The starting design is an 85-residue minibinder of three helices, set against a nuclear transport factor 2 family protein from Nocardiaceae.

Target sequence: MSDFQNSSAAAQVRALIGAHTQAQDAGRTEEIVDLYTVDGVLDVPGFGQITGRDALRAAFEGWVPTTPQRHLVANTLITVDSDDEATASSDVAFFQRGESGWAVKVLGKYEDTLRLQDGRWRFAKRATTYQA

Starting binder sequence: NEEEEKAREYLERAVEFMWINYSDQSEEVIDKAFEGFERMIKAIGKTEGLFSEEEVEMMIEMLPMFKEMFKEEMRKEREEEEEEQ

The binder's first two helices close around the target's F47. Y10, A14 and M18 touch it from helix 1, and F37 and M40 from helix 2. Binder F17 lies against target P45, G46 and Y130. In the loop between these helices, D24 forms a salt bridge with target K105 and Q25 hydrogen-bonds to target Q96.

Every structure and binding effect described here comes from a computer prediction, and none has been measured. Each trial changes the working design, which is the best one so far.

## Trial 1: I20E and G36L

Binder I20, in helix 1, grazes target K105 and V106, while G36, in helix 2, sits lightly against target A58 and G62. With I20E and G36L, predicted binding is much weaker, and both are discarded. No reliable pose emerges. A charge beside the valine may be costly, or leucine may fit poorly where glycine was.

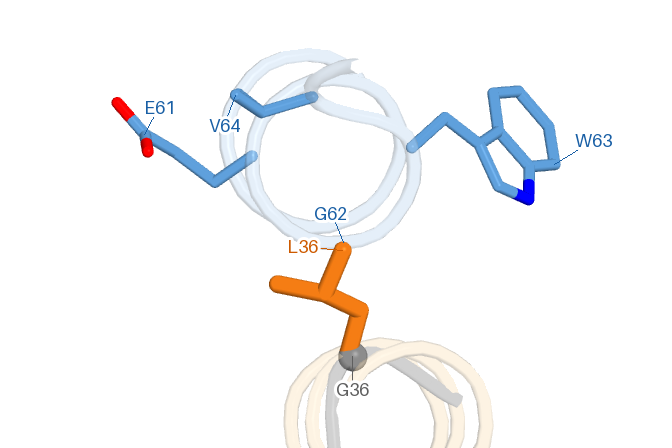
G36L near target E61 to V64, overlaid on the earlier pose, with the old side chain gray, the new one orange and target residues blue. Throughout, dashed lines are the polar contacts of just the one model drawn; the discussion ignores those that don't recur across predictions.

## Trial 2: S26E, V29N, F37E and R39A

Of these binder residues, only F37 makes a firm contact, with target F47. S26, V29 and R39 merely brush the target, near E99, T66 and A58 respectively. The variant comes out far behind in the prediction and is dropped. Its placement is uncertain, but F37E is a likely culprit, since it replaces an aromatic neighbor of target F47 with a charge.

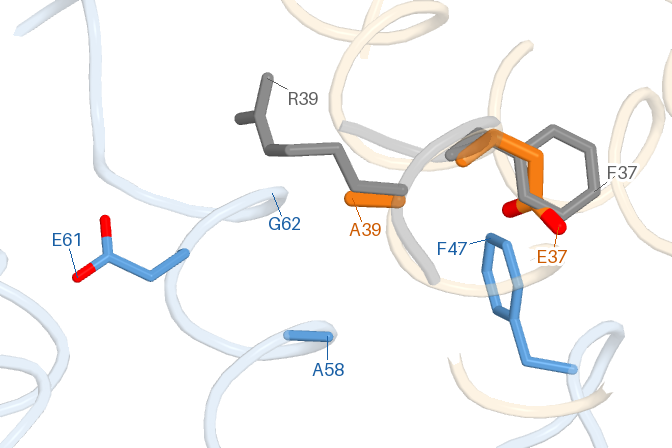
F37E and R39A overlaid on the earlier pose, with target F47, A58, E61 and G62.

## Trial 3: A14L, F17Y, I20T and A43E

Binder A14 rests on target F47, and F17 on target P45, G46 and Y130. I20 and A43 make only glancing contact. Computed binding goes down, so the starting design stays. Without a dependable pose the cause is open, though leucine may be too large for the space alanine occupies.

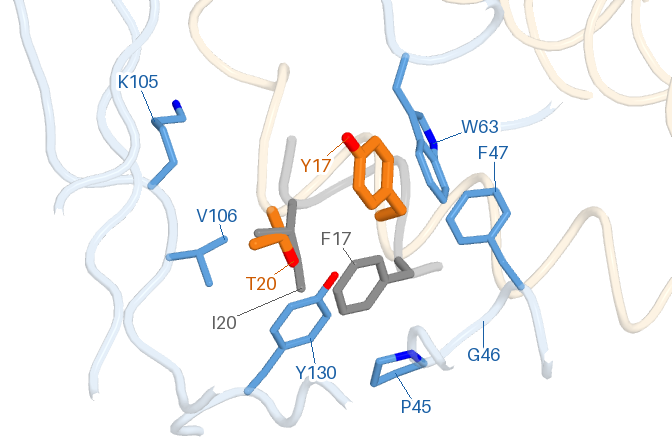
F17Y and I20T among target P45, G46, F47, K105, V106 and Y130.

## Trial 4: R13P, S26D, F37Y and R39Y

Binder R13 skims target G46, S26 and R39 lie at the fringes of the interface, and F37 leans on target F47. This variant is predicted to bind more weakly and is set aside. It has no well-defined pose. Proline lacks the backbone NH that a helix needs, so R13P could disturb helix 1.

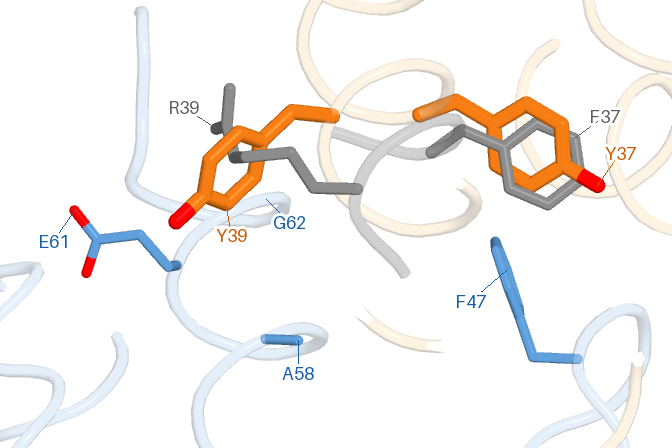
R39Y and F37Y with target F47, A58, E61 and G62.

## Trial 5: F17Y and M40I

Binder F17 covers target P45, G46 and Y130, and M40 fits against target F47, A59 and W63. Predicted binding is about the same, and the working design stands. Y17 and I40 keep the same partners, suggesting that both sites tolerate a side chain of similar character. F17Y alone is therefore unlikely to explain trial 3.

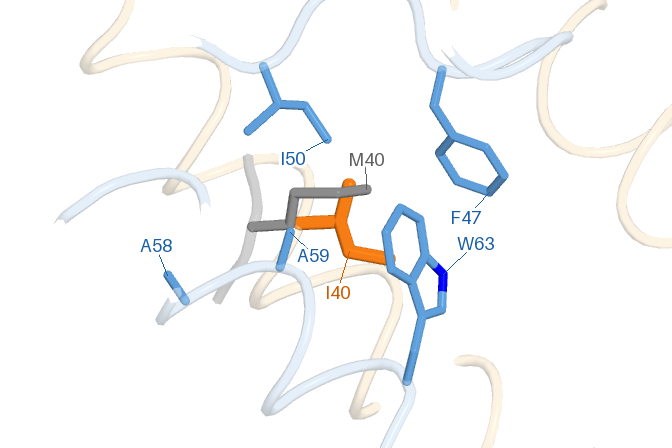
M40I beside target F47, I50, A58, A59 and W63.

## Trial 6: N21I and L50M

Binder N21, in helix 1, only just reaches target F94, Q96, K105 and V106. L50, in the loop after helix 2, brushes target Q49. Predicted binding is stronger, and both changes enter the working design.

I21 now presses against target F94, and its backbone hydrogen-bonds to target K105, while M50 stays peripheral. Binder F17 shifts from target G46 to F47, and S26 gains a backbone hydrogen bond to target E99. The likeliest gain is that isoleucine covers an aromatic ring better than polar asparagine does, although neither change is tried alone.

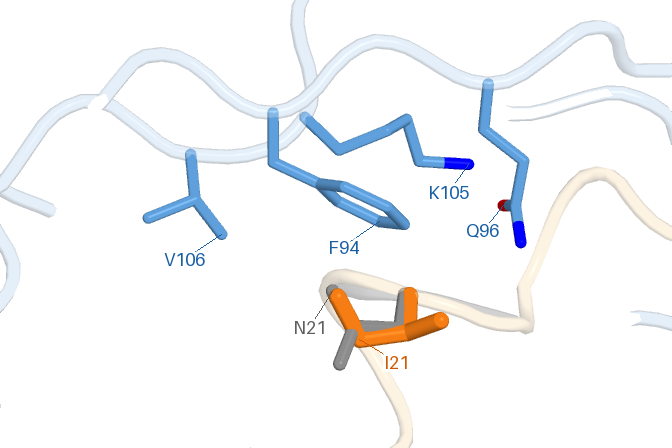
N21I with target F94, Q96, K105 and V106.

## Trial 7: Q25K and M40E

Binder Q25 hydrogen-bonds to target Q96, and M40 nestles among target F47, A59 and W63. Computed binding goes down sharply, and neither change is kept. No trustworthy pose remains. A site that accepts methionine or isoleucine probably resists burying a charge, and losing the glutamine may add to the cost.

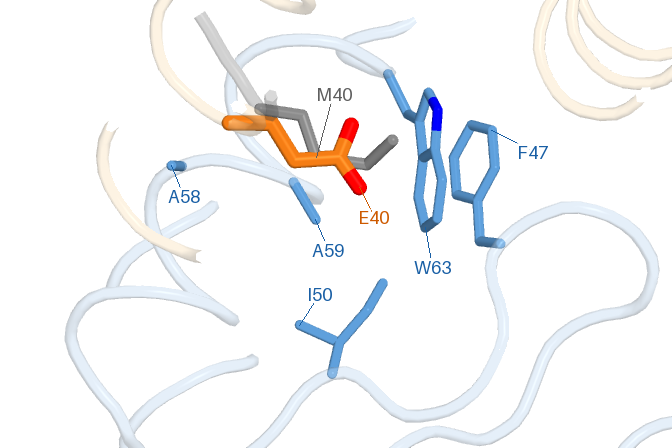
M40E with target F47, I50, A58, A59 and W63.

## Trial 8: Y10E, F17S, Q25I and R39Q

Binder Y10 lies on target F47 and hydrogen-bonds to its backbone, and F17 touches target F47 and Y130. Q25 bonds to target Q96, while R39 hardly engages. The variant is predicted to bind far more weakly and is rejected. Its position is unresolved, plausibly because three established contacts are altered at once.

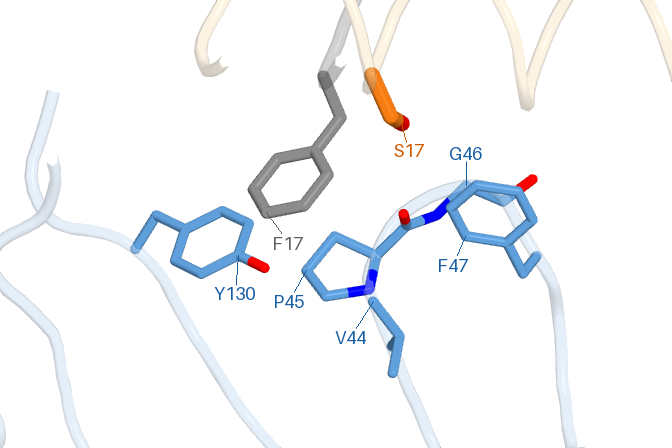
F17S near target V44, P45, G46, F47 and Y130.

## Trial 9: F17G and Q25T

Binder F17 spans target F47 and Y130, and Q25 reaches target Q96. The pair comes out behind in the prediction and is not retained. G17 has no lasting contact, T25 only grazes target T67, and binder D24 loses its salt bridge. Both replacements seem too short to reach the former partners, and glycine may also loosen the helix.

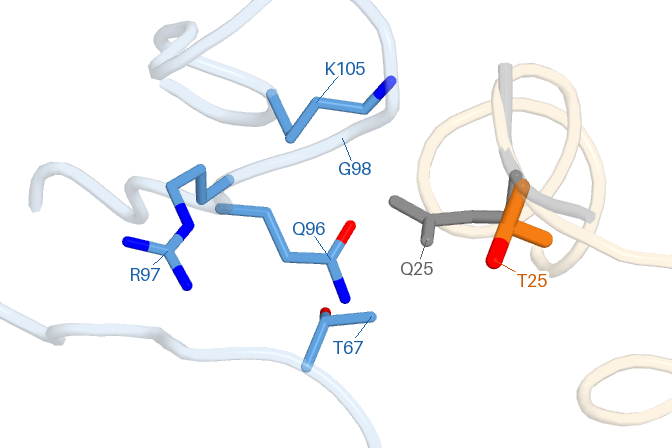
Q25T with target T67, Q96, R97, G98 and K105.

## Trial 10: Y10F, A14E, F17K and F37Y

All four binder residues touch target F47. Y10 and A14 also hydrogen-bond to the target backbone, at F47 and G46 respectively, and F17 contacts target Y130. Predicted binding is weaker, leaving the working design as it is.

F10, E14 and Y37 still touch target F47, but both hydrogen bonds are gone. K17 bonds to the backbone of target P45 and gives up the aromatic packing. A few contacts appear elsewhere, but they apparently cannot offset these losses and two new charges beside a nonpolar patch.

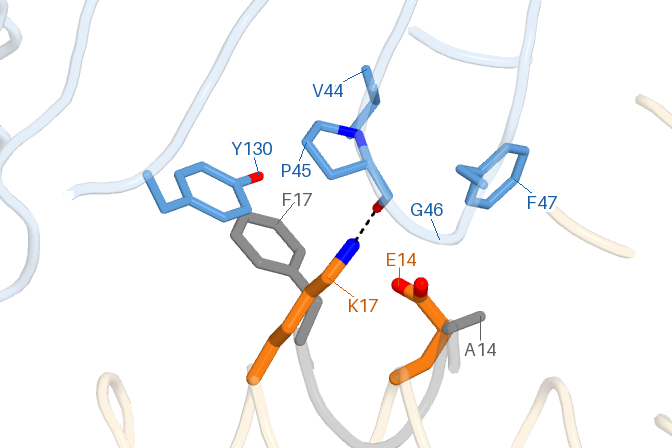
F17K and A14E near target V44, P45, G46, F47 and Y130.

## Trial 11: F17T, I20M, T47V and E81R

Binder F17 rests on target F47 and Y130. I20 skims target K105 and V106, binder T47 in helix 2 skims target T51 and A55, and E81 in helix 3 has no regular partner. The variant is predicted to bind more tightly, and all four changes are carried forward.

T17 keeps both aromatic partners and hydrogen-bonds to the backbone of target P45, combining packing and bonding as K17 did not. M20 settles on target V106 and Y130, and V47 on target D54 and A55, while R81 stays unengaged. Binder Y10 and S26 lose their hydrogen bonds, but the broader packing probably outweighs this.

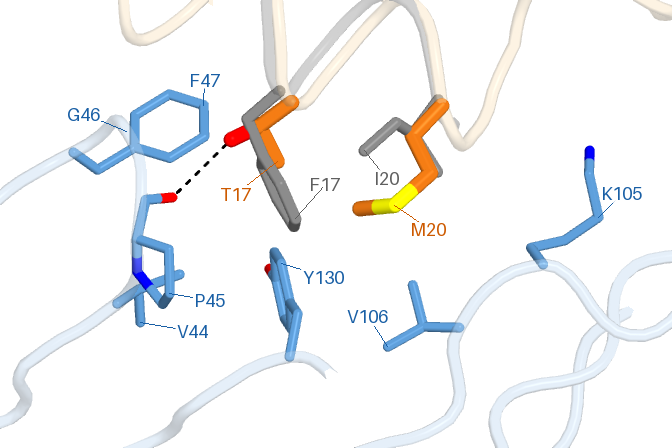
F17T and I20M with target P45, G46, F47, K105, V106 and Y130.

## Trial 12: R13N and E48S

Binder R13 now lies against target G46, and E48, in the loop after helix 2, has no consistent contact. Computed binding goes up, and the pair is adopted. N13 keeps the same partner, S48 brushes target A55, and binder Y10 regains its bond to the backbone of target F47. That bond may help, but the contacts offer little further explanation.

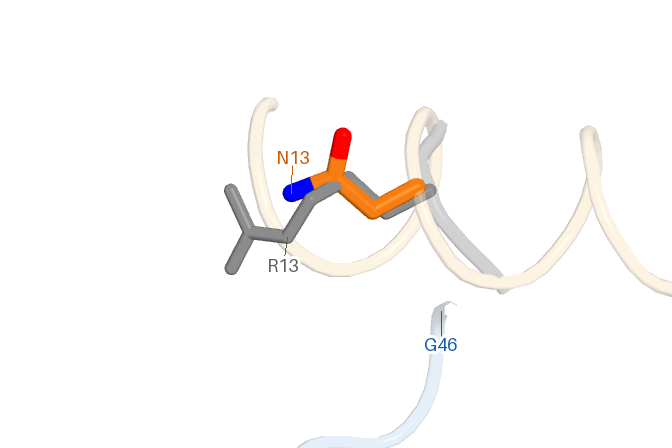
R13N beside target G46.

## Trial 13: Q25M and G36S

Binder Q25 hydrogen-bonds to target Q96, and G36 lightly touches target G62. Predicted binding is much weaker, and both changes are abandoned. M25 lies against target Q96 and G98 without the hydrogen bond, S36 meets target G62, and binder K32 leaves target T66. Nonpolar contact seems a poor substitute for the glutamine's bond, though the serine may share the blame.

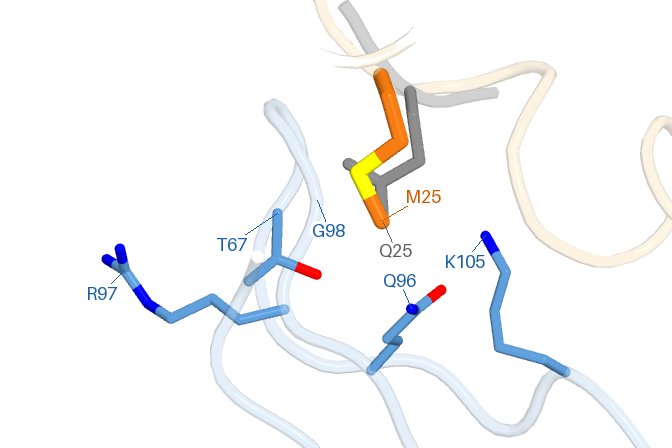
Q25M with target T67, Q96, R97, G98 and K105.

## Trial 14: Y10F, Q25S, I44L and M50Q

Binder Y10 and Q25 hydrogen-bond to target F47 and Q96 respectively. I44, in helix 2, loosely faces target I50, A55, A58 and A59, and M50 grazes target F47 and Q49. This set comes out well behind in the prediction and goes no further.

L44 packs against target A55 and A58, and Q50 remains marginal. Binder D24 trades target K105 for E99 and S100, and I21 also lets go of target K105. F10 and S25 both lose their hydrogen bonds, a plausible source of the drop.

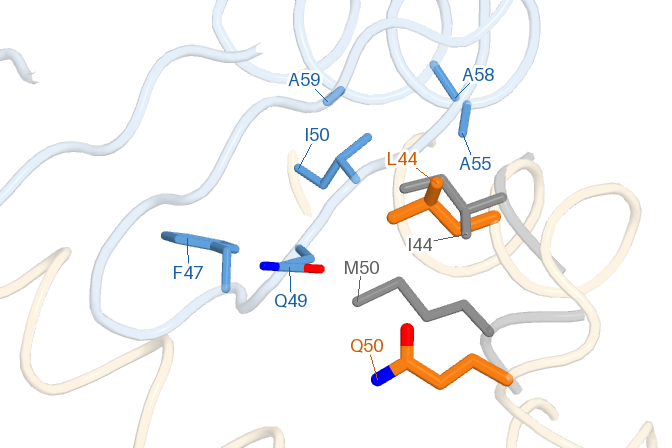
I44L and M50Q with target F47, Q49, I50, A55, A58 and A59.

## Trial 15: M18Y, K32R, F37Y and I44S

Binder M18 now just brushes target F47, while F37 presses on it. K32 rests on target T66, and I44 sits loosely near target A55 and A58. Computed binding goes down, and none is kept. Y18 and Y37 both contact target F47 and R32 holds target T66, but S44 disengages and binder Y10 loses target F47 entirely. The two new tyrosines may crowd it out.

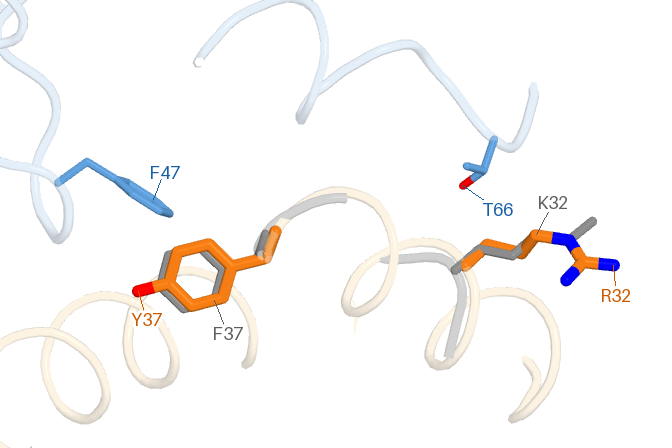
F37Y and K32R with target F47 and T66.

## Trial 16: A14S, V29I, G36K and I44L

Binder A14 touches target F47 and shares a backbone hydrogen bond with target G46. Along helix 2, V29 grazes target T66 and T67, G36 grazes target G62, and I44 lies near target A55 and A58. The variant comes out ahead in the prediction and becomes the working design.

S14 preserves alanine's contacts, I29 reaches target T67, and L44 fits against target A55 and A58. K36 stretches across target G62 and T66 and hydrogen-bonds to the backbone of target V64. Unlike the leucine or serine tried there, lysine pairs a long stem with a polar tip. Helix 2's fuller contact probably outweighs the loss of binder K32's packing and of the bonds to target K105. L44 also appears in trial 14, so it cannot ensure a gain by itself.

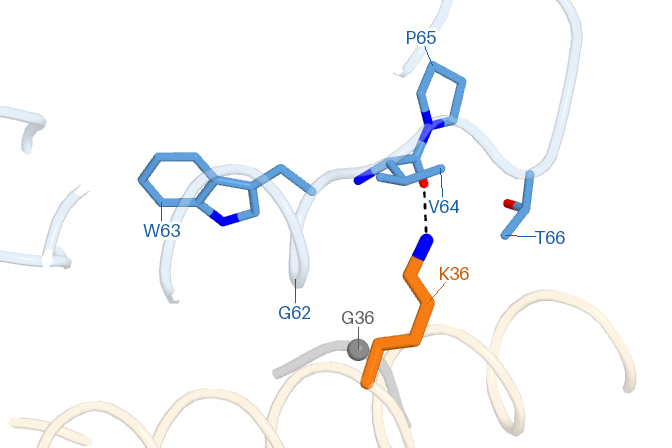
G36K alongside target G62, W63, V64, P65 and T66.

## Trial 17: I60V and M62L

Binder I60 and M62 belong to helix 3 and have no persistent contact with the target. Predicted binding is essentially unchanged, so the working design remains. V60 and L62 are equally unengaged. Binder I21 and D24 recover their bonds to target K105, which suggests that those bonds are not decisive.

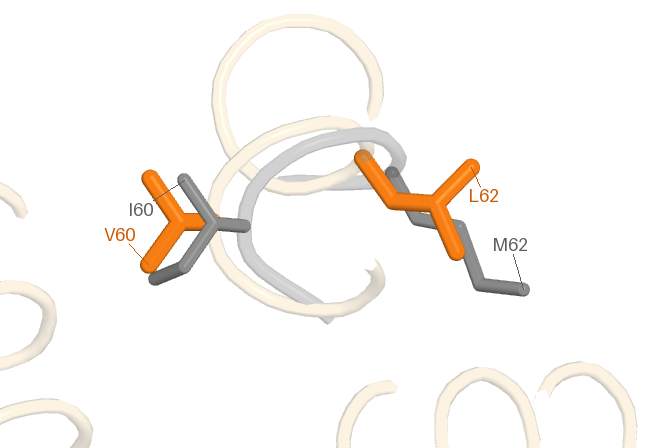
I60V and M62L, with no target residue close enough to draw.

## Trial 18: S26T and R78H

Both binder residues engage target E99, S26 through a backbone hydrogen bond and R78, from helix 3, through a salt bridge. The variant is predicted to bind much more weakly and is discarded. No convincing pose is found. Histidine is shorter than arginine and mostly uncharged, so it probably cannot keep the salt bridge, while branched threonine may strain the loop.

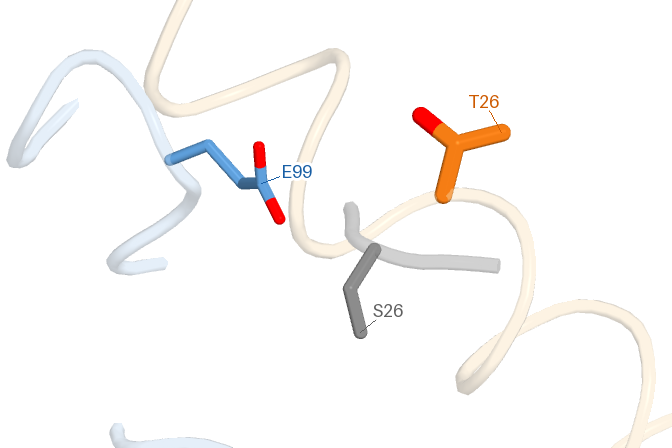
S26T overlaid on the earlier pose, beside target E99.

## What the predictions favor

The best design is the one from trial 16, combining the changes of trials 6, 11, 12 and 16. Its predicted binding is much stronger than the starting design's, and its interface is modelled with confidence.

Final binder sequence: NEEEEKAREYLENSVETMWMIYSDQSEEIIDKAFEKFERMIKALGKVSGMFSEEEVEMMIEMLPMFKEMFKEEMRKEREEREEEQ

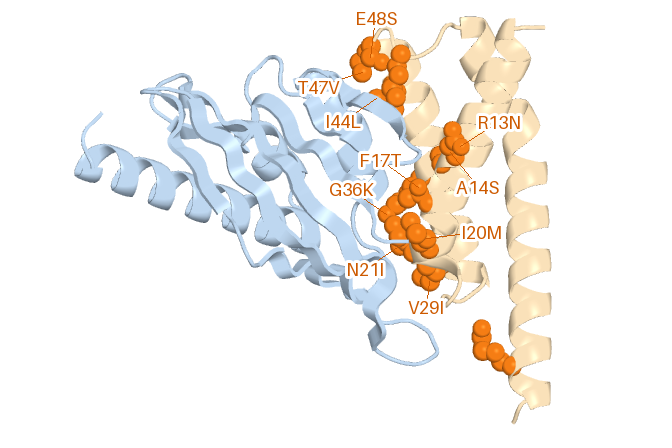
The final complex, with the target pale blue, the binder pale orange and side chains that differ from the start as orange spheres.

Because changes always come in groups, preferences at single positions are inferences. The predictions favor enclosing target F47 with uncharged binder residues: tyrosine at 10 for packing and a hydrogen bond, a small residue at 14, phenylalanine at 37 and a nonpolar side chain at 40. At 17, threonine offers both packing and a bond to the backbone of target P45.

Around this core, they favor nonpolar side chains at binder positions 20 and 21 for target V106, Y130 and F94, and at 29, 44 and 47 for target T67, A55 and A58. Polar anchors complete the interface: binder Q25 to target Q96, K36 to the backbone of target V64, and D24, S26 and R78 to the target loop around E99.

The predictions argue against charges beside target F47, proline within helix 1, and tyrosine at binder position 37. Every variant that replaces binder Y10, Q25 or S26 also has weaker predicted binding, so these are best preserved.